# Minibinder design against a phage virion morphogenesis protein

The target is a phage virion morphogenesis protein from Gammaproteobacteria.

Target sequence: MDLEQFARELSSAAASIATGLETSFHVIVKEIEETAKEEIGVYQPAYGPFDAWAPLAESTKADRVRRGYSKDEPLLRSGELRDSIQSEVMGLAAIVGTKSDIGLWQEVGTEHIPPRPFIGPVYLRKIDSLTELIGRAISRGFYVY

Starting binder sequence: MAEEFRRALEGKSRVSPLPPSSLVQGWLASSDKGVFLAIEAGPDEPSEEEVERFVELLERIERR

Structure prediction before any mutation:
Amino acid sequence: MDLEQFARELSSAAASIATGLETSFHVIVKEIEETAKEEIGVYQPAYGPFDAWAPLAESTKADRVRRGYSKDEPLLRSGELRDSIQSEVMGLAAIVGTKSDIGLWQEVGTEHIPPRPFIGPVYLRKIDSLTELIGRAISRGFYVY
Amino acid sequence: MAEEFRRALEGKSRVSPLPPSSLVQGWLASSDKGVFLAIEAGPDEPSEEEVERFVELLERIERR
């Protein structure tokens, strides 16, 4: 193999690695978005630095029933919060979240609302899988070329 | 640009780093504009280029 051919093979491997990384990253970002949506309405346990979701107050449960919603599905009424969860990706950077004031108050809590985080814990639960998938994509690109 | 990112978030917002891995970093950003997980594949602190990408991504979400 001459030096020119070697340089071309290195460039091809680098391009394949970059493509594999971006593809894997985008897939996992969508998985994070979908998992965050799926957590709406389901009590979440404590995880890492994130507190478990406090039970809904009995007055809240009664009010939900009065308004025609299920009794005990926290953060889930008409599905507006769930549907507001969005993501955007640019290269190997991404944002997943919501513009909802209710989402903000629930994720971090207020003086009067205990935190019910639904975004942060998903990152922690997915980080090992994301790392493995990205690492495998790098290895696959390198060994294929 | 990193300084501008910090100033824009300081008075009304919080950016908290989350535990990283060998290939992934994350932050939880909260403000009066909502709450967002920011993710970057890479080992390092955000550079000015990375901050500009997060700003662009937030602008895309606002335009929706």

All structures and outcomes here are computed predictions, untested by experiment.

## The binder strand and helix around target Lys99

In the predictions, the binder mutation p.Phe36Leu appears to compromise binding. Binder Phe36 sits on the strand that pairs with the target's sheet, and it covers target Ile95, Gly97, Thr98 and Lys99. Leucine keeps only Ile95, suggesting that the surface around the glycine needs a broad ring. The starting design remains the current lead.

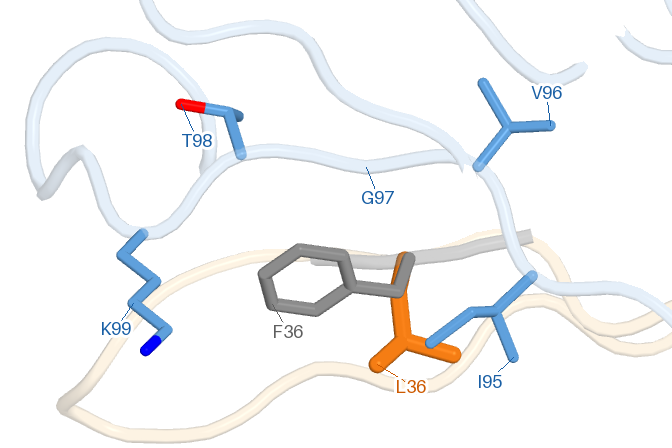
Mutation p.Phe36Leu beside target Ile95 to Lys99, with the old side chain gray, the new one orange and target residues blue. In every panel, a dashed line is a polar contact in that particular model; a bond that most other predictions lack is treated as absent in the text.

When it comes to p.Glu62Leu, predicted binding gets better. Near the end of the binder's second helix, glutamate only grazes target Lys99, whereas leucine rests against it, probably along the lysine's hydrocarbon stem. Binder Arg64 also gains packing against target Gln86. This design becomes the current lead.

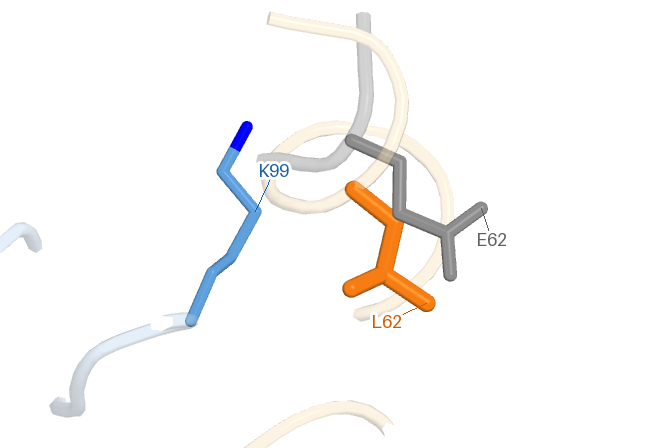
Mutation p.Glu62Leu beside target Lys99.

Applied to the current lead, p.Leu62Phe is predicted to disfavor binding. The ring loses target Lys99 and finds no lasting replacement, so hydrophobicity alone seems insufficient here. Binder Leu62 stays.

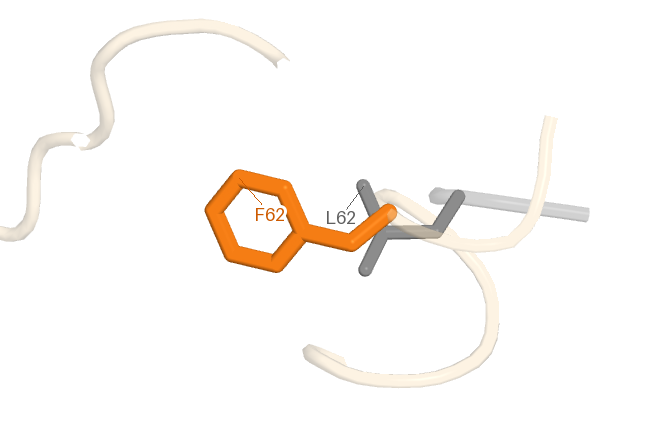
Mutation p.Leu62Phe, with the old binder overlaid on the new pose and no target residue near enough to draw.

## The paired strand and the helix tip

Variant p.Ala41Leu is modelled as a compromised binder. On the paired strand, binder Ala41 touches target Phe25 and Leu92 and shares a backbone hydrogen bond with Leu92. Leucine keeps all this and adds target Ile134, so the contacts do not explain the loss, though crowding is possible. Alanine is retained.

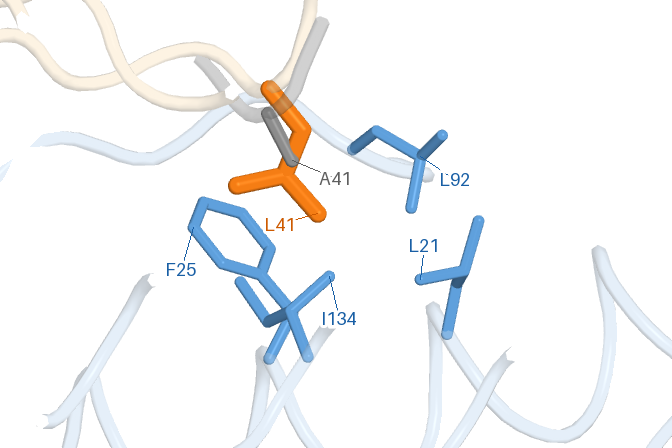
Mutation p.Ala41Leu among target Leu21, Phe25, Leu92 and Ile134.

With p.Ile61Arg, predicted affinity falls. On the helix, binder Ile61 lies against target Glu88, Ile95 and Lys99, and its backbone hydrogen-bonds to Lys99. Arginine gains a salt bridge to Glu88 and a hydrogen bond to target Gln86 but lets go of Lys99, while the helix loses contacts farther back. The polar gains apparently fail to compensate, and isoleucine stays.

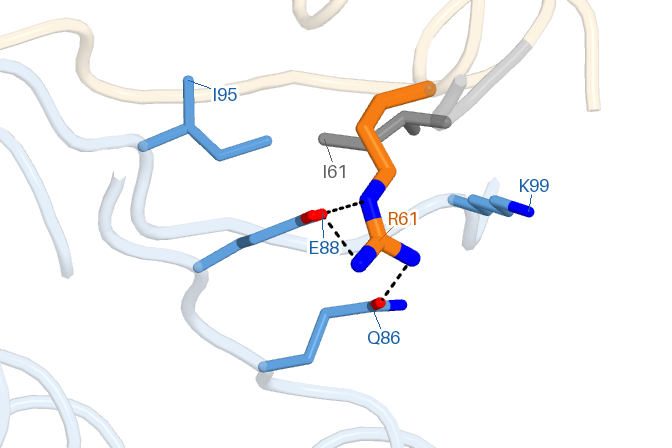
Mutation p.Ile61Arg near target Gln86, Glu88, Ile95 and Lys99, with the old binder overlaid on the new pose.

As computed, p.Leu62Lys appears to weaken binding. The new lysine only skims target Lys99, and their like charges may repel. Leucine stays, being the only residue tried here that packs against Lys99.

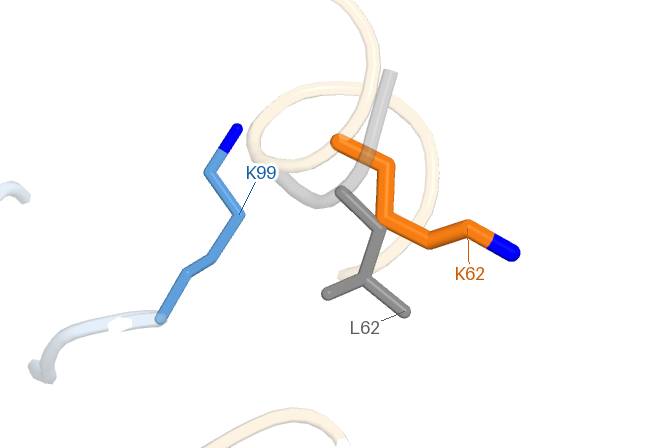
Mutation p.Leu62Lys beside target Lys99.

As for p.Asp32Ala/p.Leu37His, predicted binding gets far worse. The binder can no longer be placed reliably, so its new contacts are unknown. In the current lead, loop residue Asp32 just brushes target Asp101 and Leu104, while strand residue Leu37 bonds to the backbone of target Val96 and nestles against Ile119 and Tyr123. A polar histidine in that hydrophobic spot is a plausible cause, but neither mutation is tested alone. Both are dropped.

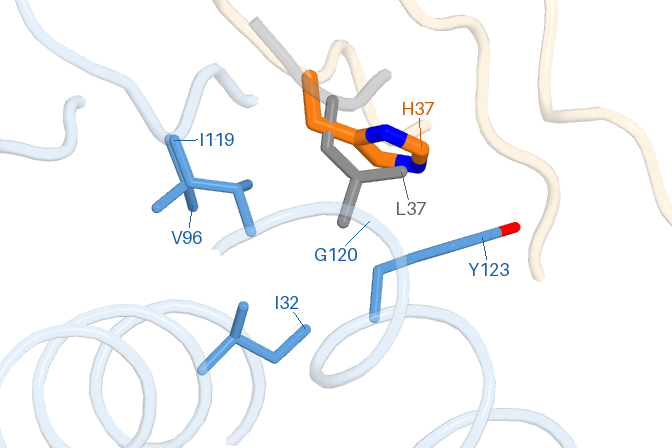
Mutation p.Leu37His with target Ile32, Val96, Ile119, Gly120 and Tyr123.

Introduced into the current lead, p.Ala41Tyr is expected to disfavor binding. Tyrosine preserves the backbone bond to target Leu92 and reaches Ile134, but loses alanine's contact with target Phe25. As with leucine, the side chain may be too large, and alanine stays.

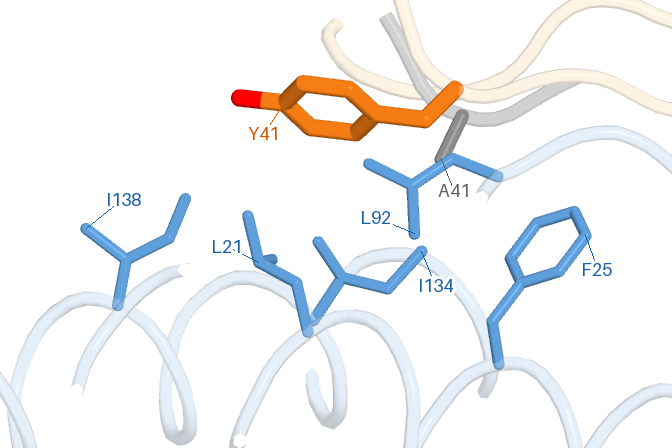
Mutation p.Ala41Tyr among target Leu21, Phe25, Leu92, Ile134 and Ile138.

## The target's helical face and the rim of its sheet

Variant p.Leu23Ala/p.Val24Phe behaves as a weaker binder in the predictions. Shortening binder loop residue Leu23 gives up packing against target Thr131 and Ile134. On the adjoining strand, replacing Val24 with a ring trades target Ile127 and Thr131 for Phe25 and Ile134, keeping Leu130. Hydrogen bonds from binder Pro19 to target Tyr123 and from binder Ser21 to target Thr131 also vanish, suggesting a displaced loop. Neither mutation is kept.

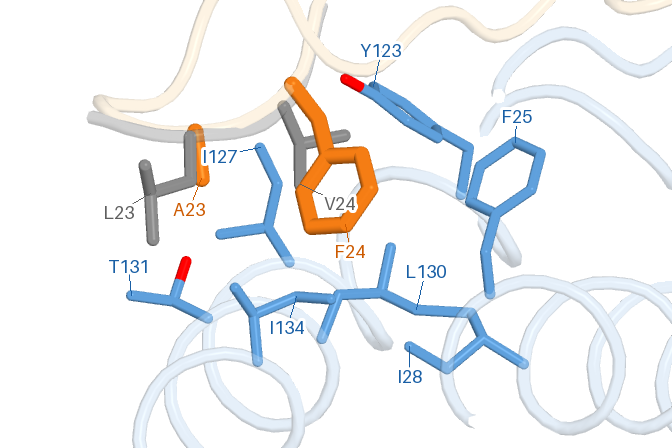
Mutations p.Leu23Ala/p.Val24Phe near target Phe25, Ile127, Leu130, Thr131 and Ile134.

With p.Leu18Phe/p.Ile61Leu, computed affinity drops. In the binder loop, Phe18 adds target Gly120 and Leu124 to the existing Phe50 and Tyr123 contacts, but binder Pro19 loses its hold on Tyr123 and Leu124. On the helix, binder Leu61 exchanges target Lys99 for Gln86 and Ser87, and binder Arg60 loses its salt bridge to target Glu88. Either mutation could be responsible, and the current lead stands.

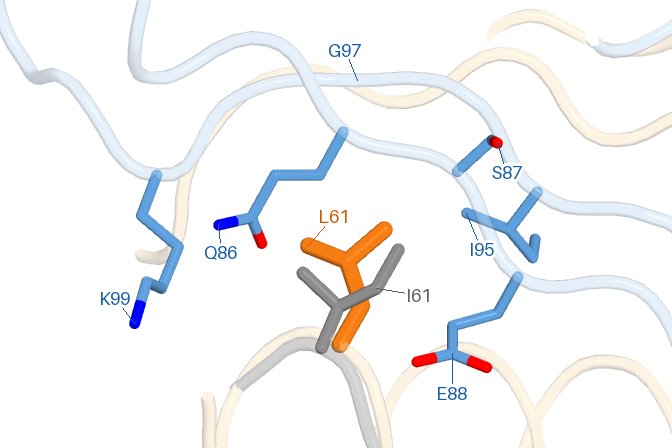
Mutation p.Ile61Leu near target Gln86, Ser87, Glu88, Ile95 and Lys99.

In the predictions, p.Glu40Lys/p.Arg53Lys appears to boost binding. Binder strand position 40 hardly meets the target before or after, and helix position 53 lies against target Met90 and Ala93 with either side chain. The contacts leave the gain unexplained, and neither mutation can be credited alone. Both join Leu62 in the current lead.

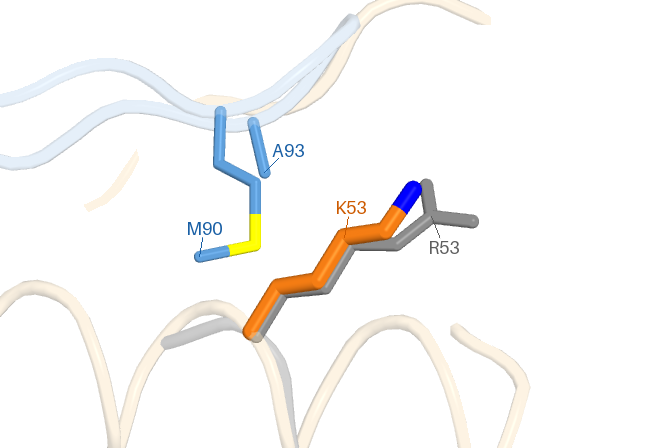
Mutation p.Arg53Lys beside target Met90 and Ala93.

When it comes to p.Val24Thr/p.Ala41Leu, modelled binding gets worse. Binder Thr24 hydrogen-bonds to target Tyr123 but gives up valine's packing against Ile127, Leu130 and Thr131, and binder Pro19 and Ser21 lose their hydrogen bonds. Binder Leu41 again adds target Ile134. A hydroxyl may suit this nonpolar patch poorly, but p.Ala41Leu is already unfavorable alone, so threonine's share is uncertain. Both are discarded.

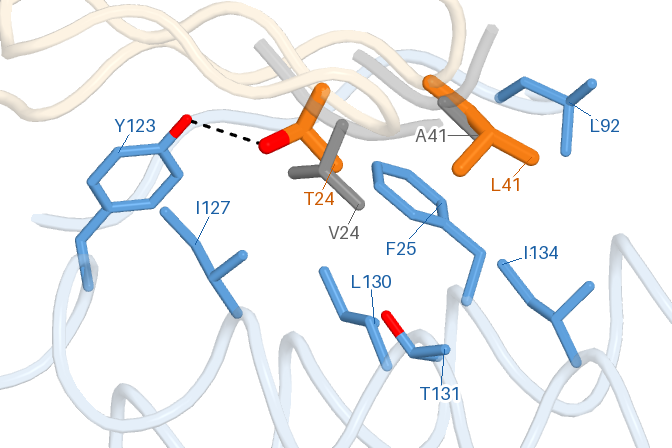
Mutations p.Val24Thr/p.Ala41Leu with target Phe25, Leu92, Tyr123, Ile127, Leu130, Thr131 and Ile134.

## Around target Met90, Leu92 and Tyr123

Applied to the current lead, p.Phe54Asp/p.Glu56Ile is predicted to disfavor binding strongly. On the binder helix, Phe54 covers target Ala93 and Ile95, whereas aspartate scarcely reaches Ala93. Binder Ile56 loses the glutamate's contact with target Met90. Replacing a ring with a charge over a hydrophobic sheet is probably costly, although that mutation is not isolated. Neither carries forward.

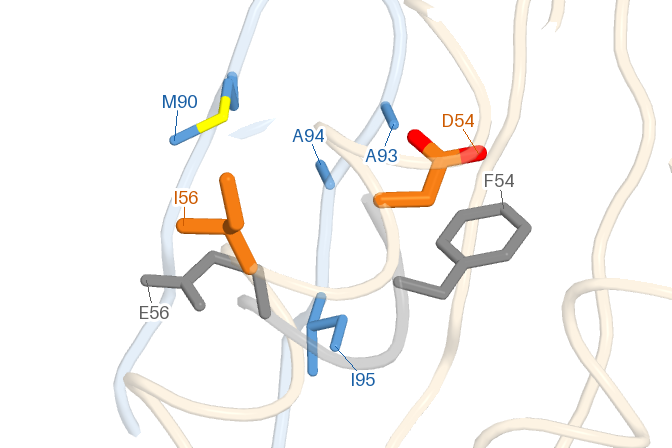
Mutations p.Phe54Asp/p.Glu56Ile near target Met90, Ala93, Ala94 and Ile95.

Variant p.Val24Ile is modelled as a binder roughly equivalent to the current lead. Isoleucine retains target Ile127 and Leu130 while losing Thr131. Its branched, nonpolar side chain seems to do much the same job as valine, which stays.

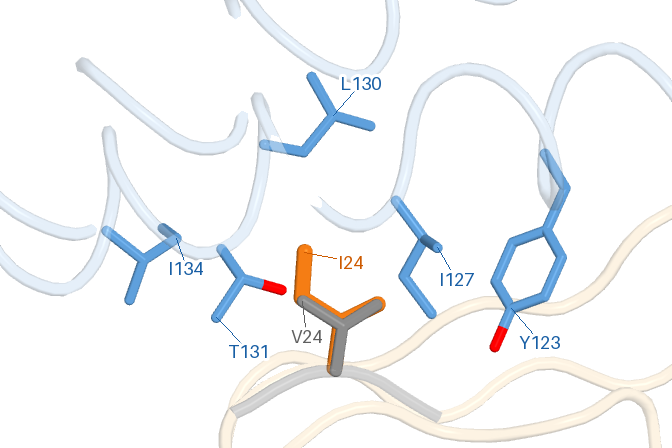
Mutation p.Val24Ile among target Tyr123, Ile127, Leu130, Thr131 and Ile134.

With p.Pro43Ser, predicted affinity stays about where it was. This binder position lies in the loop after the paired strand, and neither residue makes lasting contact with the target, which may explain the tolerance. Proline is retained.

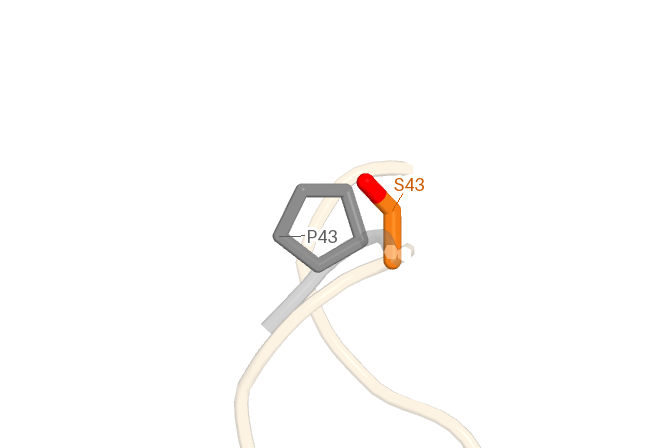
Mutation p.Pro43Ser, with no target residue near enough to draw.

As computed, p.Gln25Glu/p.Ala41Gln appears to compromise binding severely. Binder strand position 25 only grazes target Tyr123 in either form. Binder Gln41 keeps target Leu92 but loses Phe25, and binder Pro19 and Ser21 again lose their hydrogen bonds. This fits a preference for a small residue at position 41, though the new charge at 25 may contribute. The current lead is unchanged.

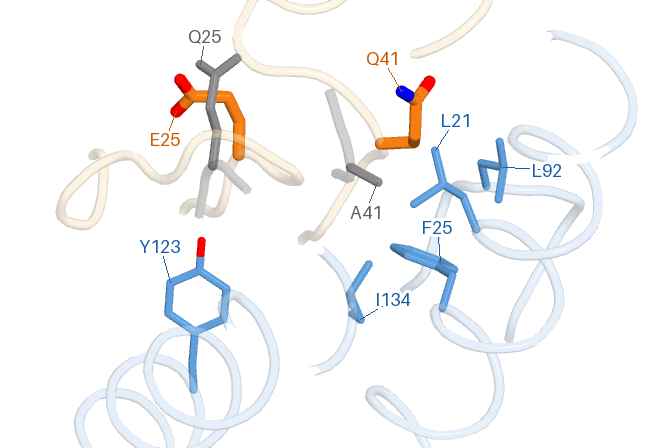
Mutations p.Gln25Glu/p.Ala41Gln with target Leu21, Phe25, Leu92, Tyr123 and Ile134.

As for p.Leu57Lys, predicted binding gets far worse. From the binder helix, Leu57 spans target Glu88, Val89, Met90, Ala93, Ala94 and Ile95. Lysine keeps only Glu88 and Met90, and its new salt bridge with Glu88 apparently cannot replace the hydrophobic packing. Leucine stays.

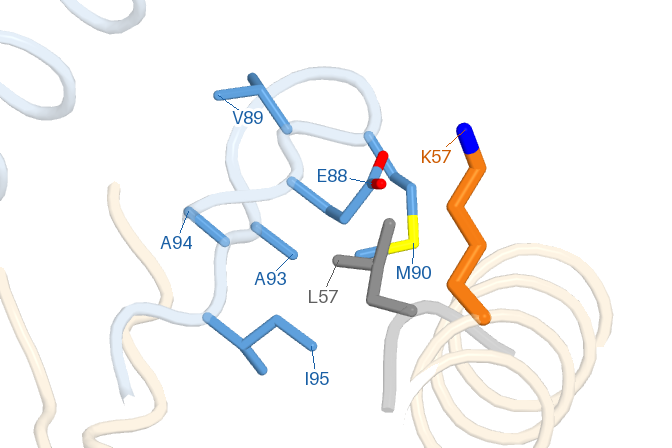
Mutation p.Leu57Lys near target Glu88, Val89, Met90, Ala93, Ala94 and Ile95.

## The whole interface

The best design carries p.Glu40Lys/p.Arg53Lys/p.Glu62Leu. It is predicted to bind far better than the start, with a confidently modelled interface.

Final binder sequence: MAEEFRRALEGKSRVSPLPPSSLVQGWLASSDKGVFLAIKAGPDEPSEEEVEKFVELLERILRR

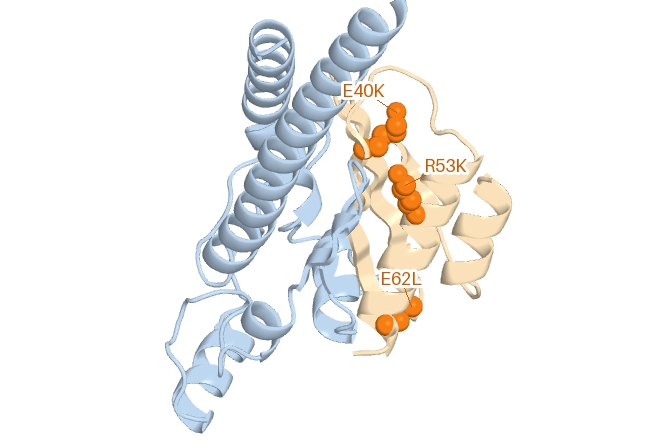
The final complex, with the target pale blue, the binder pale orange and side chains that differ from the start as orange spheres.

The predictions favor a binder that extends the target's sheet, pairing the backbones of binder Val35, Leu37, Ile39 and Ala41 with target Thr98, Val96, Ala94 and Leu92. That strand does best with a ring at 36, a small alanine at 41 and probably a hydrophobic residue at 37. Against the target's helical face, binder position 24 accepts valine or isoleucine, and the hydrogen bonds of binder Pro19 and Ser21 seem worth preserving.

On the binder helix, the predictions favor nonpolar cover for the target's sheet from Leu57, Ile61 and probably Phe54, with Leu62 against target Lys99. Binder Arg60 and Arg64 supply salt bridges to target Glu88, and lysines at binder positions 40 and 53 are favored as a pair. The predictions argue against enlarging binder Ala41, placing phenylalanine or a charge at 62, and trading the helix's hydrophobic residues for charged ones, even when a new salt bridge results.